Design review of a minibinder against ribosomal RNA small subunit methyltransferase G

The target is ribosomal RNA small subunit methyltransferase G, a bacterial enzyme that methylates 16S ribosomal RNA. The site is an exposed β-strand with its neighbouring helices and loops, and the binder is a 92-residue minibinder. All structures and binding outcomes here are computational predictions, not measurements.

Target sequence: MNLPEAPDARAVGQSLNQILLSLSQPALPAELAERFGVFTTLLLRWNARMNLTAIRDLDGILRRHLAESIACARLLPPKIGTLLDFGSGAGFPGIPIALCRPEIEVTLGESQGKKAAFLQEACRALGLPALIFSSRLETLEARFDCVTLRAVDRMQDALRLSASKVTPHGLLAVLTTVSAQPQAEIASGDGFTWQIHPLPGADKRILLLGRRS

Starting binder sequence: MRRRYRYRLRLRNATVYIYFDRDDRGLATLTVTFVPKNGKYIFVFPGDPDVLSSERLRRYLRRFREFFRGFIDEDEFDRLERRIIRRLRARR

In the starting design, which is the first lead, binder strand 4 runs alongside the target strand. Binder K40, I42 and V44 form backbone hydrogen bonds with target S134, I132 and A130, respectively. Every substitution below is in the binder.

The first mutant is V44I. V44 touches Q120 and C123 on a target helix. With isoleucine there, predicted binding is about the same, and the lead stays. I44 keeps those contacts and reaches target I132, but the added carbon seems to bring little in this design.

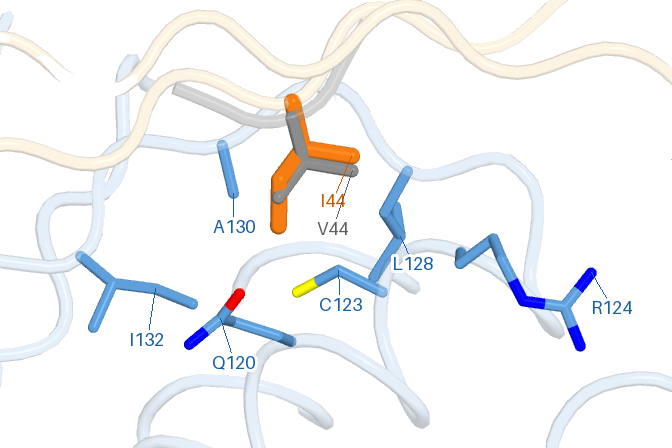
V44I near target Q120, C123 and I132, with the old side chain gray, the new one orange and target residues blue. Here and below, any dashes link polar atoms that lie close in one sampled model; some don't hold up in repeat predictions, and the text doesn't count them.

Y41V replaces a strand 4 tyrosine that lies against target L131, F133 and L140. This mutant is predicted to bind more weakly than the current lead. Valine reaches only F133, and binder K40 no longer rests against target S134. A short side chain probably cannot span this hydrophobic patch.

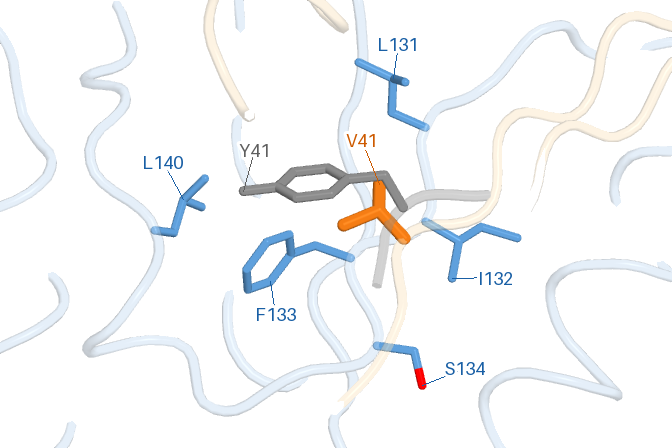
Y41V with target L131, F133 and L140.

F64M changes a helix 1 residue that has no persistent contact with the target. Introducing it raises predicted affinity, and the mutant becomes the current lead. M64 makes no lasting contact either, so the contacts do not explain the gain. An adjustment of packing within the binder is one possibility.

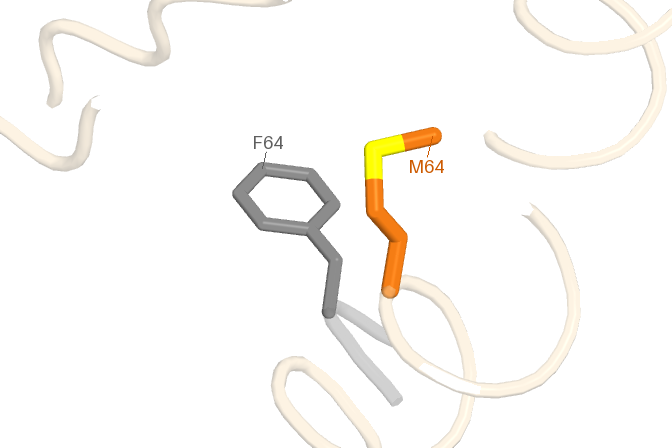
F64M, with no target residue close enough to be drawn.

I42R alters a strand 4 residue that touches target Q120 and pairs with the backbone of I132. With arginine there, modelled binding is greatly impaired. R42 retains both contacts and adds a hydrogen bond to Q120, while binder K40 loses its packing against target S134. The new bond may not repay the cost of confining a long, charged side chain.

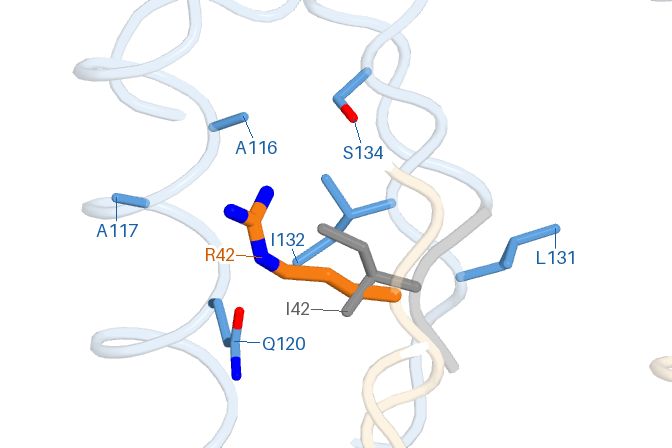
I42R with target A116, A117, Q120 and I132.

I42V shortens the same isoleucine beside target Q120. The mutant is expected to bind more weakly than the current lead. Valine keeps the same partners but probably covers them less fully. Elsewhere, binder R25 approaches the like charge of target R124, which may contribute, and binder R63 gains a hydrogen bond to the target V106 backbone.

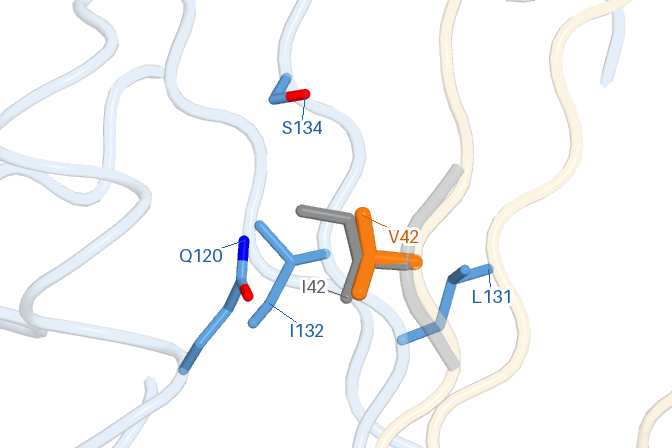
I42V with target Q120 and I132.

P46S replaces the strand 4 proline that nestles against the target loop of G127, L128 and P129. The substitution lowers predicted affinity. Serine leaves that loop for target R124 and hydrogen-bonds to its backbone, and binder L27 also meets R124. These contacts apparently do not make up for the fit of the rigid, nonpolar ring.

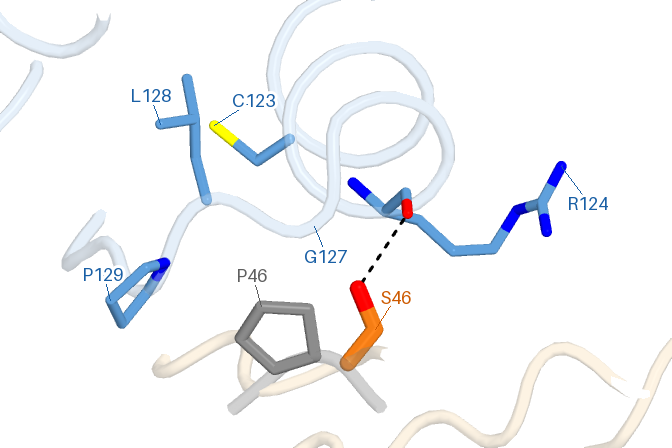
P46S with target R124, G127, L128 and P129.

K40M lies in the loop before strand 4, where lysine rests against target S134 and makes backbone hydrogen bonds to S134 and S135. With methionine in place, computed binding is impaired. The hydrogen bonds survive, but the packing against S134 goes, as does the salt bridge from binder D23 to target R124. Lysine may simply suit these polar surroundings better.

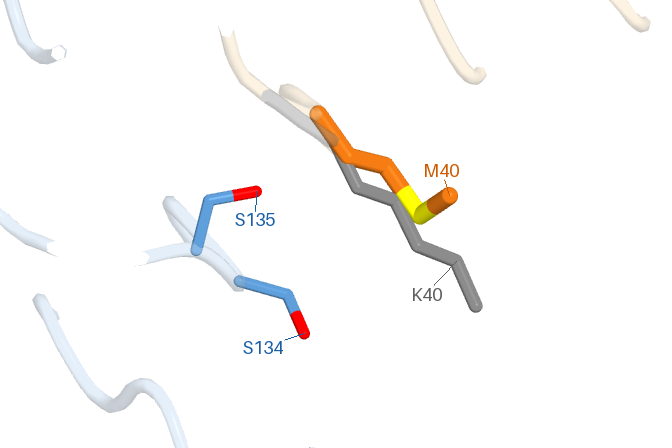
K40M with target S134 and S135.

F67E changes a helix 1 phenylalanine that touches target L131 in the current lead. This mutant is predicted to bind more weakly. Glutamate only grazes target A142, although binder Y60 gains a hydrogen bond to the target P129 backbone. A carboxylate is probably a poor replacement for an aromatic ring on this nonpolar surface.

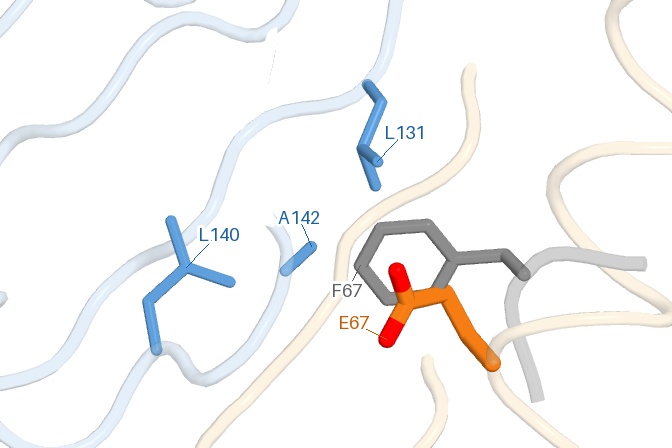
F67E with target L131, L140 and A142.

V44A trims the valine that, in the current lead, contacts target C123. Introducing it sharply lowers predicted affinity. Alanine keeps the backbone bond to target A130 but loses C123, suggesting that strand pairing needs support from side-chain packing. Binder D23 also loses its salt bridge, and binder K40 trades packing against target S134 for another hydrogen bond to it.

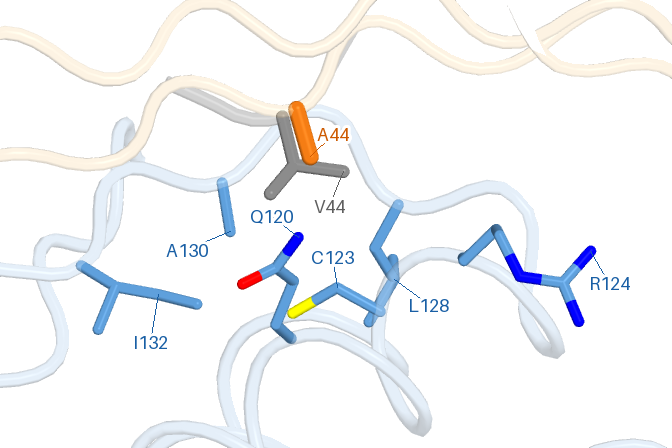
V44A with target Q120, C123 and A130.

Y41V is now made in the F64M lead, where the tyrosine still covers target L131, F133 and L140. With valine there, modelled binding is again impaired. Only the F133 contact remains, and binder K40 again loses its packing on target S134. The likely cause, as before, is poorer coverage of the patch.

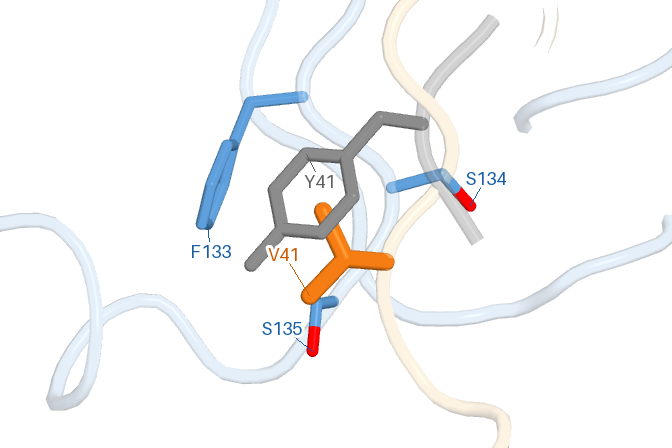
Y41V with target F133, S134 and S135, the old binder laid onto the new pose.

V44F puts an aromatic ring in place of the valine against target C123. This mutant is predicted to bind about as strongly as the current lead and is not kept. F44 touches target C123 and R124, and binder N38, R63 and F67 gain contacts with target T139, V106 and F144, respectively. The binder's D23 salt bridge is lost, so gains and losses may cancel.

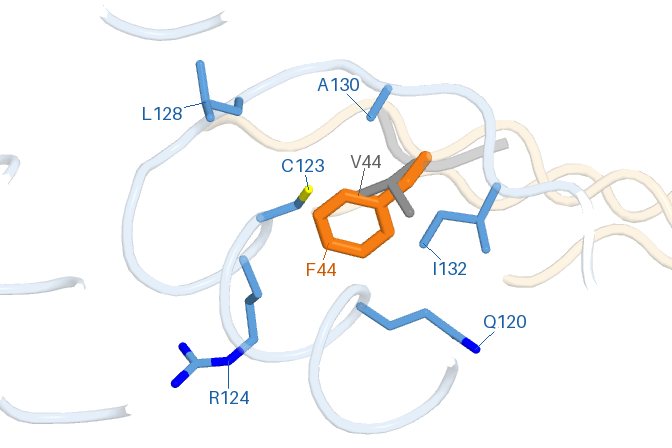
V44F with target C123, R124 and A130.

D23Q removes the charge from the strand 2 aspartate that forms the salt bridge with target R124. The substitution lowers computed affinity. Glutamine finds no stable partner on the target, which suggests that the charge attraction is useful in this lead.

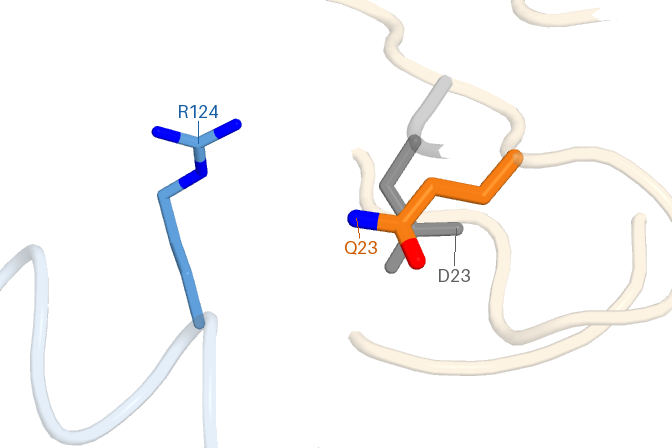
D23Q with target R124.

V44I is now made alongside F64M, where the valine side chain touches target C123 but no longer Q120. With isoleucine introduced, predicted binding improves, and V44I/F64M becomes the current lead. I44 reaches both Q120 and C123, binder N38 meets target T139, and binder R63 hydrogen-bonds to the target V106 backbone. Isoleucine may help here because it restores a Q120 contact that the starting design already had.

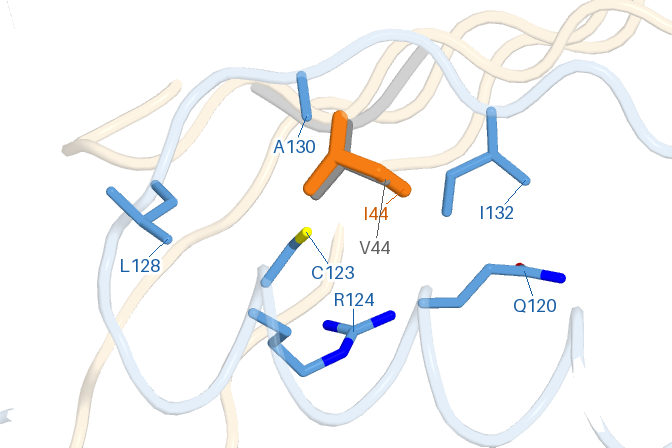
V44I with target Q120, C123 and A130.

Y41V is next made in V44I/F64M, whose tyrosine also lies across target L131, F133 and L140. This mutant is predicted to bind far more weakly than the current lead. V41 has no lasting target contact, and binder F67 takes up F133 and L140. Binder N38, K40 and I44 lose their packing against target T139, S134 and C123, respectively, so the tyrosine probably helps position the whole strand.

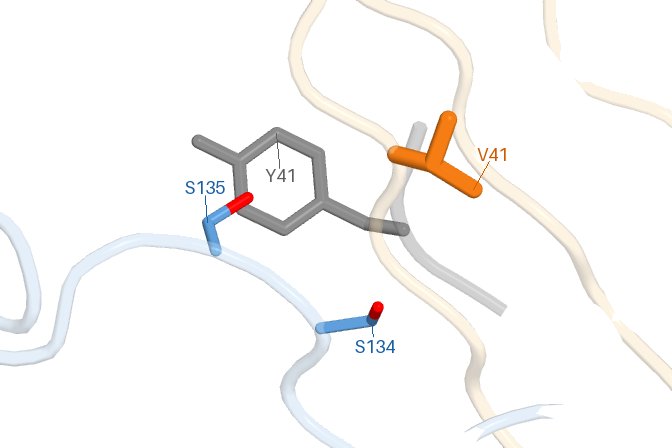
Y41V with target S134 and S135, the old binder laid onto the new pose.

I42Y enlarges the isoleucine that sits against target Q120 and pairs with I132. Introducing it greatly lowers predicted affinity. Tyrosine touches target Q120, I132 and S134, and binder N38 gains a hydrogen bond to target T139. However, binder K40 and I44 lose their packing against target S134 and C123. The ring may make its contacts at its neighbours' expense.

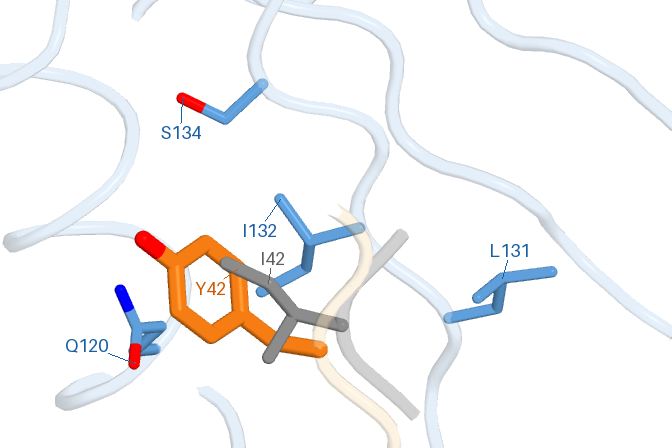
I42Y with target Q120, I132 and S134.

The best design overall is V44I/F64M. It is predicted to bind far better than the starting design, and its interface is modelled with confidence.

Final binder sequence: MRRRYRYRLRLRNATVYIYFDRDDRGLATLTVTFVPKNGKYIFIFPGDPDVLSSERLRRYLRRMREFFRGFIDEDEFDRLERRIIRRLRARR

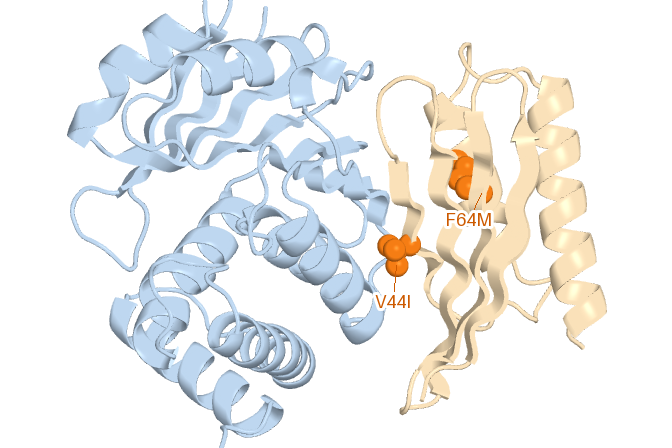
The final complex, with the target pale blue, the binder pale orange and the side chains changed by V44I/F64M as orange spheres.

The predictions favor a binder that pairs its backbone with target A130, I132 and S134 and supports that pairing with well-fitted side chains. On the binder, they favor tyrosine at 41 across target L131, F133 and L140, phenylalanine at 67 beside it, proline at 46 against the target loop, and lysine at 40. Position 42 prefers isoleucine to the smaller, aromatic and charged alternatives tried. Position 44 needs enough hydrophobic bulk to reach target C123: phenylalanine is tolerated, and isoleucine does best once M64 is present. Methionine at 64 is itself favored, though it has no steady contact with the target.

The changes predicted to be worth avoiding are shrinking binder position 41 or 44, placing charge at 42 or 67, and trading the fit of P46 for a hydrogen bond. Aspartate is favored over glutamine at 23, although its salt bridge to target R124 is not a steady feature of the final interface. Added contacts alone do not ensure better predicted binding, particularly when neighbouring residues lose their packing.